The target is the ribonuclease VapC from the PVC group, possibly a single domain of it: MTILFVVDASVFVAYCRPREVGHLASMEFMRALLDANVLLVEPAILPVEVGGALHRTGSDADEAREYAESLFKQPYLTLVATDERMARRSLALAIQCRLRGADALYVAAAMQYRARLVTLDTEQLERAPAAVHACKPDAAARLLRKMGSS

The starting design is a 73-residue minibinder: VKRRDPPAGEKKPLDARERQVARAALAQVLEADPQYADRPVEVEMFKVGDQLYLTIDGRTYEIPDPEAVLAAQ

The site combines the target's N-terminus, strand residues such as Leu4, Leu39 and Thr78, and the region around Tyr113 and Arg114. The binder meets it with its first helix, the following loop and its first strand, with a further contact from its second strand.

Every structure and binding outcome here is computed rather than measured. Each design is made from, and compared with, the best one so far, called the baseline. At first this is the starting design.

## Design 1: E44Q+M45L

The affinity of E44Q+M45L is estimated to be close to that of the baseline, which stays in place. In the binder's first strand, Glu44 rests against target Met1 and Met45 against target Leu39. Gln44 and Leu45 only graze those partners, which suggests that neither packing contact, nor the charge at position 44, is essential.

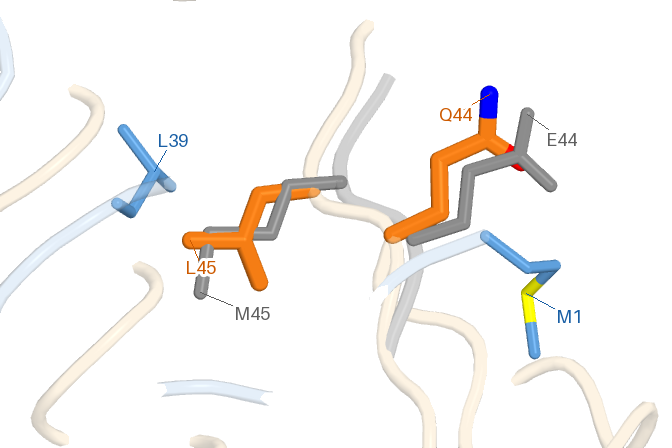
E44Q+M45L beside target Met1 and Leu39, with old side chains in gray, new ones in orange and target residues in blue. These views use one predicted model apiece and draw its polar contacts as dashes; the discussion ignores those that don't recur across predictions.

## Design 2: P40A

Should P40A be adopted, the target is predicted to be held more weakly. Pro40, in the binder's loop, lies against target Arg116 and His133, whereas the alanine design cannot be placed reliably on the target. Proline offers a nonpolar ring and restricts the backbone, so the substitution may cost both packing and loop rigidity.

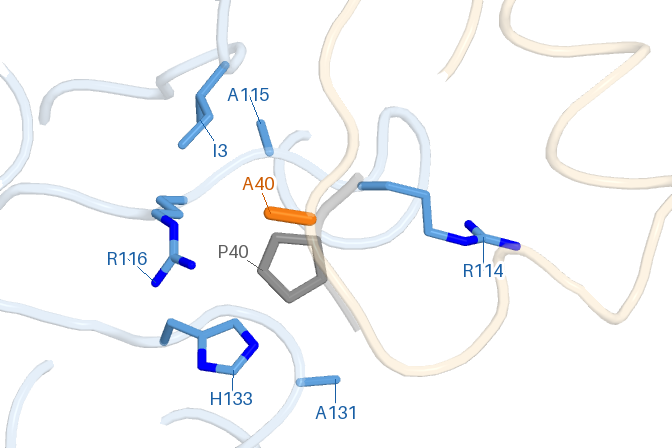
P40A with target Arg114, Arg116 and His133.

## Design 3: L26E+E31K

Versus the baseline, L26E+E31K is predicted to be a far weaker binder. On the binder's helix, Leu26 lightly touches target Leu4 and Tyr113, and Glu31 forms a salt bridge with target Arg85. No dependable binding arrangement emerges for the new design. A carboxylate near hydrophobic residues and a lysine facing an arginine are both plausible liabilities, but their effects cannot be separated.

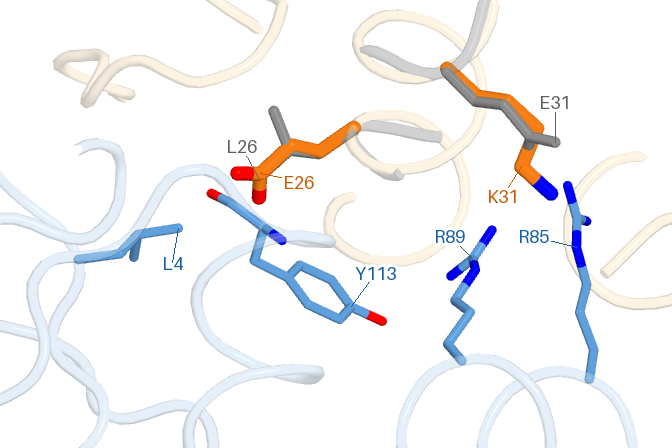
L26E+E31K laid onto the baseline pose, near target Leu4, Arg85, Arg89 and Tyr113.

## Design 4: E42D

Note that E42D weakens predicted affinity for the target. Binder Glu42, at the end of the loop, lies along target Met1 and Thr2. With aspartate there, the binder's placement becomes uncertain. Aspartate keeps the charge but is one methylene shorter, so reach or packing surface probably matters at this position.

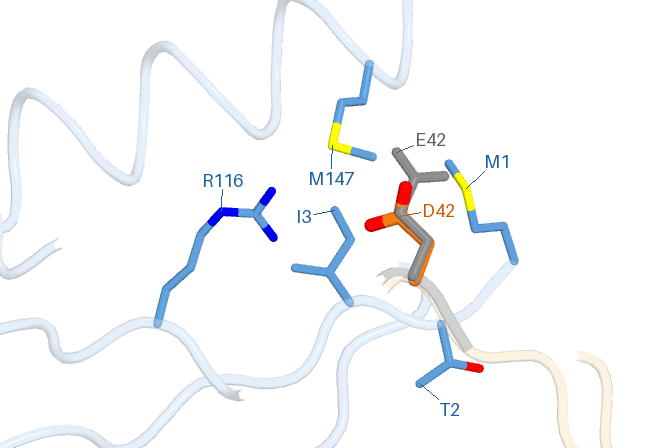
E42D with target Met1, Thr2, Ile3 and Arg116.

## Design 5: E31R

E31R, within the binder's first helix, disfavors modelled binding. It removes the glutamate that pairs with target Arg85, and the resulting complex is too uncertain to show what arginine does instead. Here the charge reversal stands alone. With target Arg89 also nearby, the likely explanation is that attraction to a positive patch turns into repulsion.

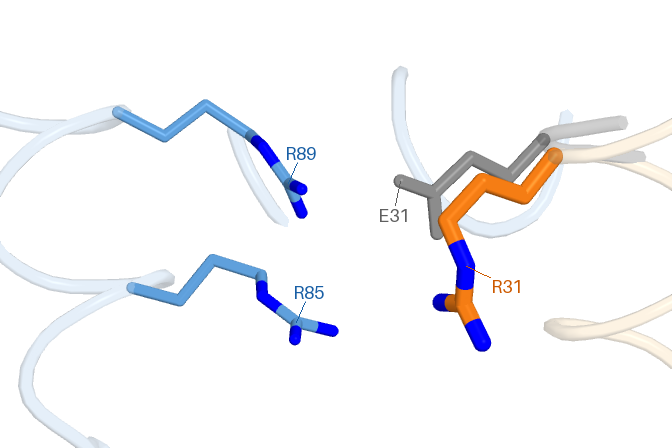
E31R beside target Arg85 and Arg89.

## Design 6: Y36R+R39K

The binder with Y36R+R39K is a weaker predicted hit than the baseline. In the binder's loop, the backbone of Tyr36 hydrogen-bonds to target Arg114, while Arg39 brushes target Arg114 and Ala131. The new design has no well-defined position on the target. A backbone bond does not require tyrosine, but added positive charge near Arg114, or a change in loop shape from either substitution, could disturb it.

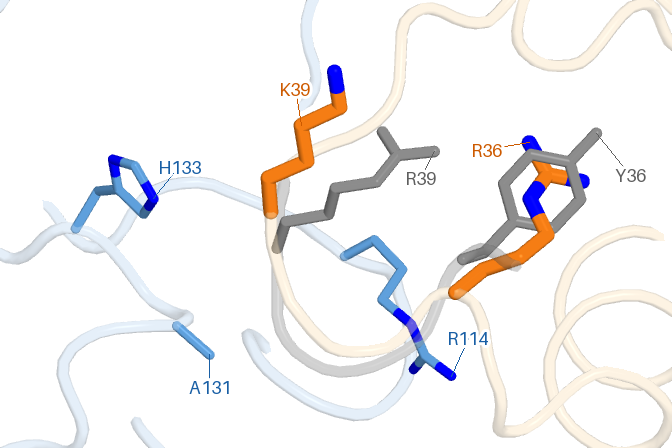
Y36R+R39K with target Arg114, Ala131 and His133.

## Design 7: L30D+D38I

The affinity of L30D+D38I is estimated to be far lower than that of the baseline. Leu30 on the binder's helix sits against target Tyr113 and Arg114, and its backbone hydrogen-bonds to that arginine. Asp38 in the binder's loop only skims target Arg114 and Ala131. The new contacts cannot be assigned with confidence. Stripping water from an aspartate at a packing position may be costly, though the loop substitution could also contribute.

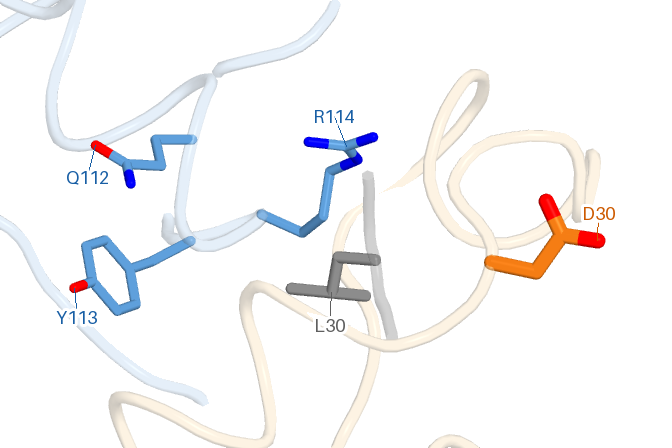
L30D laid onto the baseline pose, near target Gln112, Tyr113 and Arg114.

## Design 8: V43Y

Should V43Y be adopted, a weaker hold on the target is expected. Val43, in the binder's first strand, makes a backbone-to-backbone hydrogen bond with target Thr2 and nestles against target Leu4. The tyrosine design finds no convincing fit. Its large ring may not be accommodated where the two backbones must come so close.

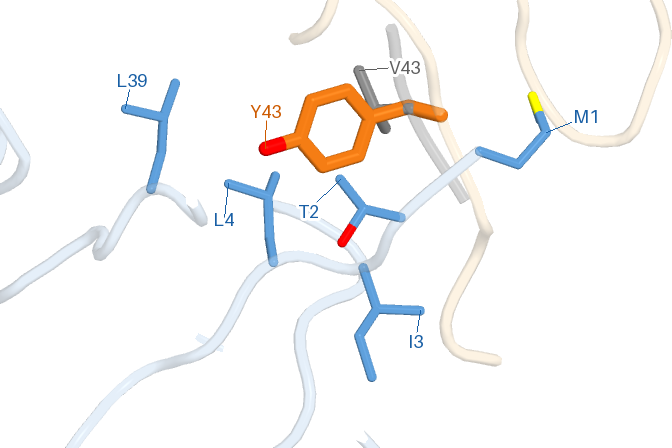
V43Y with target Thr2, Leu4 and Leu39.

## Design 9: D38Q

Versus the baseline, D38Q is computed to be the weaker binder. Binder Asp38 has only marginal contact with target Arg114 and Ala131, yet glutamine leaves the complex poorly defined. The contacts do not explain this result. Aspartate often stabilizes turns, so a role in shaping the loop is one possibility.

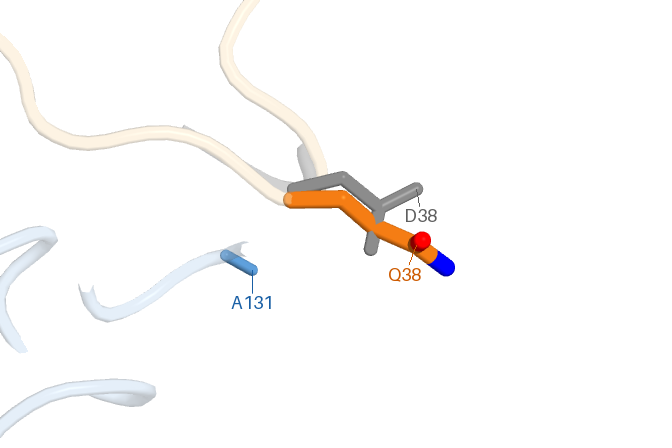
D38Q near target Ala131.

## Design 10: V41A

Note that V41A lowers the computed affinity. Val41, in the binder's loop, both leans on target Arg114 and shares a backbone-to-backbone hydrogen bond with it. Alanine could in principle keep that bond, but this design yields no trustworthy bound structure. Valine's branched side chain probably supplies packing and helps hold the backbone in position.

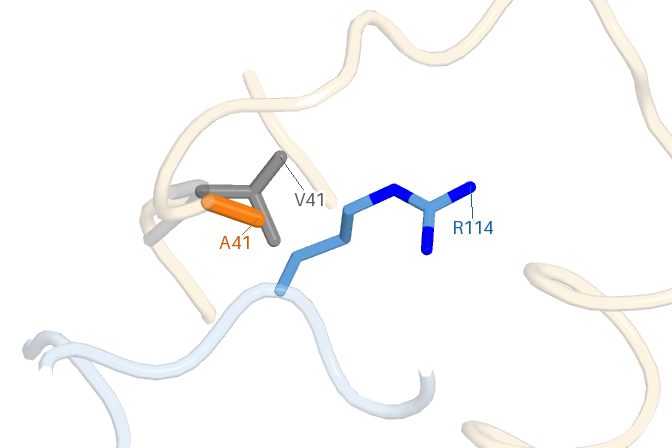
V41A beside target Arg114.

## Design 11: A37Y+D38L

A37Y+D38L, within the binder's loop, strongly disfavors predicted binding. Ala37 and Asp38 only graze target Arg114, with Asp38 also close to target Ala131, and the new design cannot be positioned reliably. Such slight contacts do not account for so large a loss. Bulky neighboring side chains may reshape the loop, and, as in designs 7 and 9, the aspartate is gone.

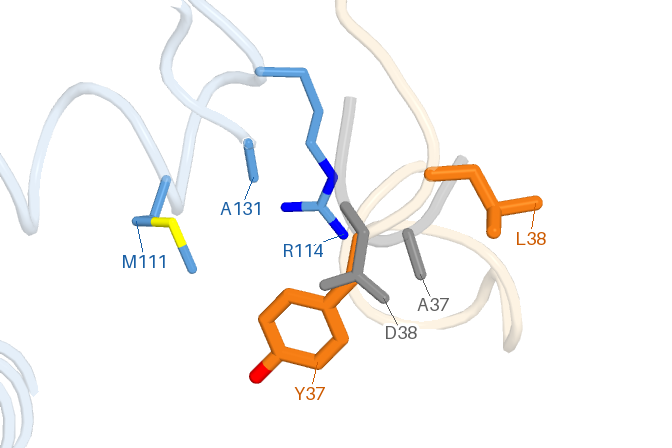
A37Y+D38L laid onto the baseline pose, near target Met111, Arg114 and Ala131.

## Design 12: E31W+G58A

The binder with E31W+G58A is expected to be a weaker hit than the baseline. Binder Glu31 pairs with target Arg85, while Gly58, in a later binder loop, just reaches target Met1. How the new design sits is unclear. Tryptophan cannot form a salt bridge, which fits the other results at position 31, although G58A may share responsibility.

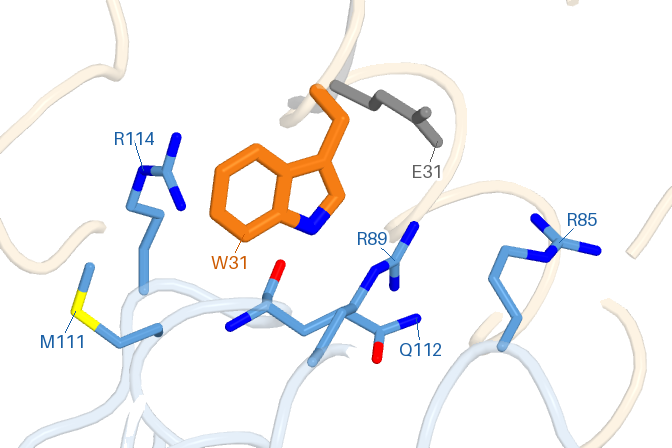
E31W with target Arg85, Arg89, Gln112 and Arg114.

## Design 13: L30V

The affinity of L30V is estimated to be higher than that of the baseline, and this design becomes the new baseline. Like leucine, Val30 on the binder's helix presses against target Arg114 and hydrogen-bonds to it through the backbone, but the packing against target Tyr113 is lost. The contacts alone therefore do not explain the gain. A smaller side chain that remains nonpolar may let the helix settle more comfortably.

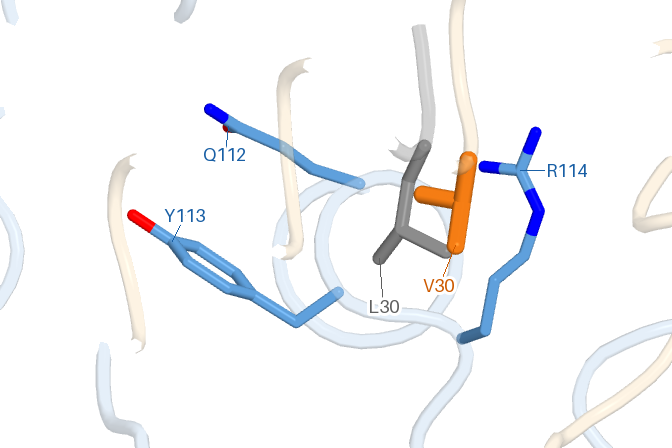
L30V with target Gln112, Tyr113 and Arg114.

## Design 14: D57N

Should D57N be added to the L30V baseline, the target is predicted to be held more weakly. At this binder loop position, aspartate and asparagine alike make only glancing contact with target Met1. Elsewhere, binder Arg39 gains packing against target His133. Neither observation explains the decline, a reminder that an added contact need not mean a better design.

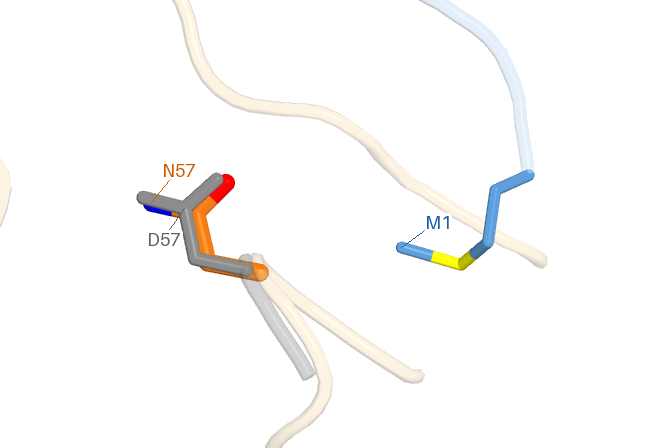
D57N near target Met1.

## Design 15: E42D

Versus the baseline, which now carries L30V, E42D is again predicted to be the weaker binder. Here binder Glu42 only brushes target Met1, Thr2 and Ile3, whereas Asp42 rests on Met1 and forms a salt bridge with target Arg116. However, binder Arg19 loses its packing against target Leu39, and binder Glu44 and Thr55 lose theirs against Met1. The losses across the interface appear to outweigh the local gain.

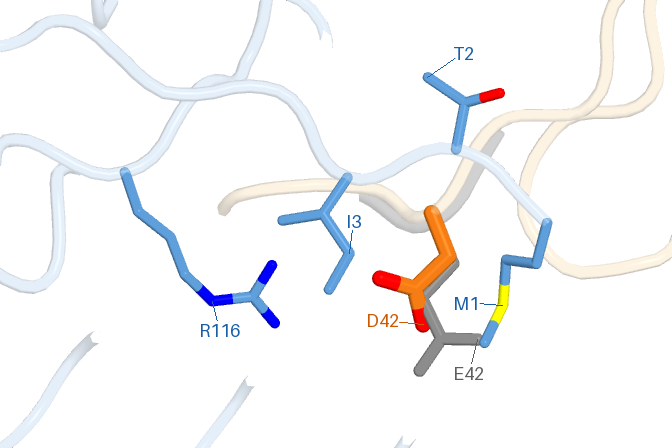
E42D beside target Met1, Thr2, Ile3 and Arg116.

## Design 16: R19K+R39N

Note that R19K+R39N greatly weakens predicted affinity. Arg19 on the binder's helix lies against target Leu39 and hydrogen-bonds to the backbone of target Pro75, while binder Arg39 skims target Arg114 and Ala131. No reliable complex emerges after the substitutions. Lysine keeps the charge but lacks arginine's reach and flat hydrogen-bonding group, which may matter at position 19. Both designs that replace Arg39 fare worse, however, so the loop may also be involved.

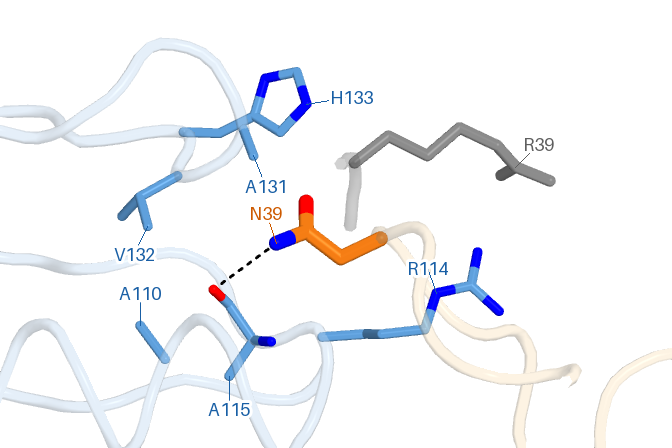
R39N with target Arg114, Ala131 and His133.

## Design 17: E42P+E44D

E42P+E44D, where the binder's loop runs into its first strand, strongly disfavors computed binding. Glu42 lightly touches the target's N-terminal residues and Glu44 rests on target Met1, but the new design's placement is unresolved. Proline may distort the backbone next to the bond between binder Val43 and target Thr2, and the shorter Asp44 may reach Met1 less well.

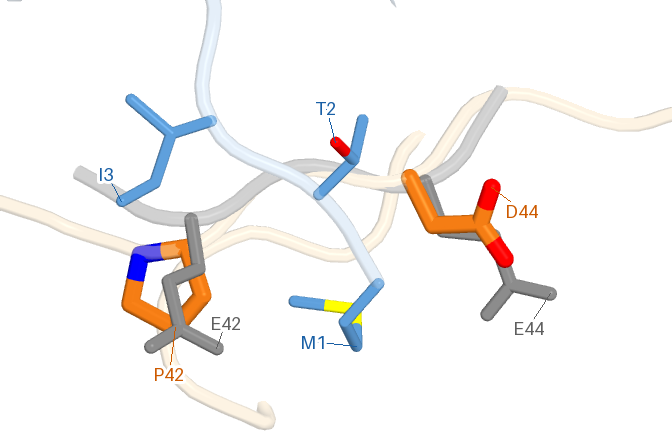
E42P+E44D laid onto the baseline pose, near target Met1, Thr2 and Ile3.

## Design 18: K2V+R23F

The binder with K2V+R23F is a far stronger predicted hit than the baseline, and both substitutions are kept. Binder position 2 has no consistent target contact as either lysine or valine. On the helix, Arg23 touches and hydrogen-bonds to target Thr78, whereas Phe23 fits among target Leu4, Val41, Thr78 and Tyr113. Binder Arg19 also gains packing against target Pro75 and a hydrogen bond to Thr78, and binder Gln20 gains a hydrogen bond to the backbone of target Leu79.

A reasonable inference is that the aromatic ring covers a largely hydrophobic patch while Arg19 takes over the polar bond to Thr78. Neither substitution is tested alone, so a contribution from K2V remains possible.

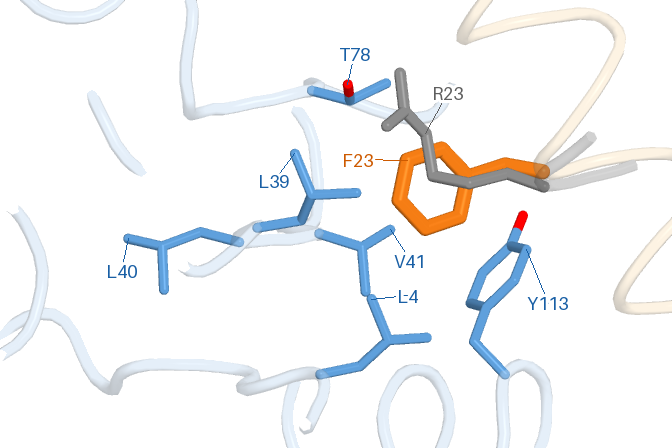
R23F with target Leu4, Val41, Thr78 and Tyr113.

## What the target asks of a binder

The best design overall carries K2V+R23F+L30V and is predicted to bind far better than the starting design: VVRRDPPAGEKKPLDARERQVAFAALAQVVEADPQYADRPVEVEMFKVGDQLYLTIDGRTYEIPDPEAVLAAQ

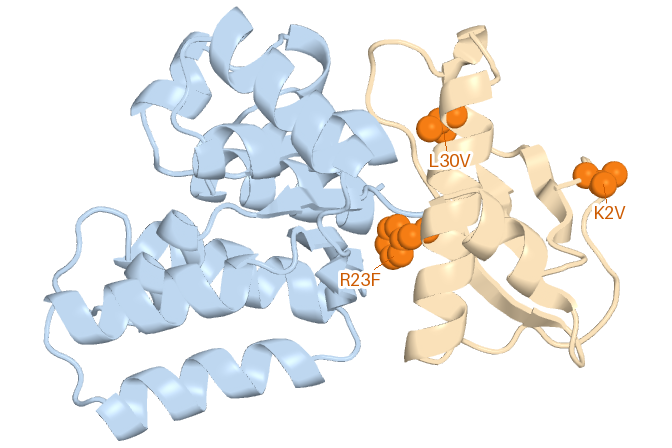
The whole final complex, with the target in pale blue, the binder in pale orange and side chains that differ from the start as orange spheres.

Along the binder's helix, the predictions favor a nonpolar face with polar residues at either end. In the best design, aromatic Phe23 covers the patch around target Leu4 and Val41, Leu26 and Ala27 meet target Tyr113, and compact Val30 meets target Arg114. At one end, binder Arg19 and Gln20 supply hydrogen bonds to the target segment from Pro75 to Leu79. At the other, acidic Glu31 faces target arginines, pairing with Arg85 at the start and Arg89 in the best design.

In the binder's loop and first strand, the predictions favor keeping rigid Pro40 against target Arg116 and His133, and small, branched Val41 and Val43 where the backbone bonds to target Arg114 and Thr2. They prefer glutamate to aspartate at binder position 42, and favor retaining Asp38 and Asp57 despite their slight contacts. Binder positions 44 and 45 tolerate glutamine and leucine together.

The predictions argue against a positive charge at binder position 31, trimming position 40 or 41 to alanine, and a bulky ring at 43. Less directly, since the evidence comes from paired substitutions, they also argue against acids at 26 and 30, large hydrophobic residues at 37 and 38, proline at 42, and replacing Arg19, Tyr36 or Arg39.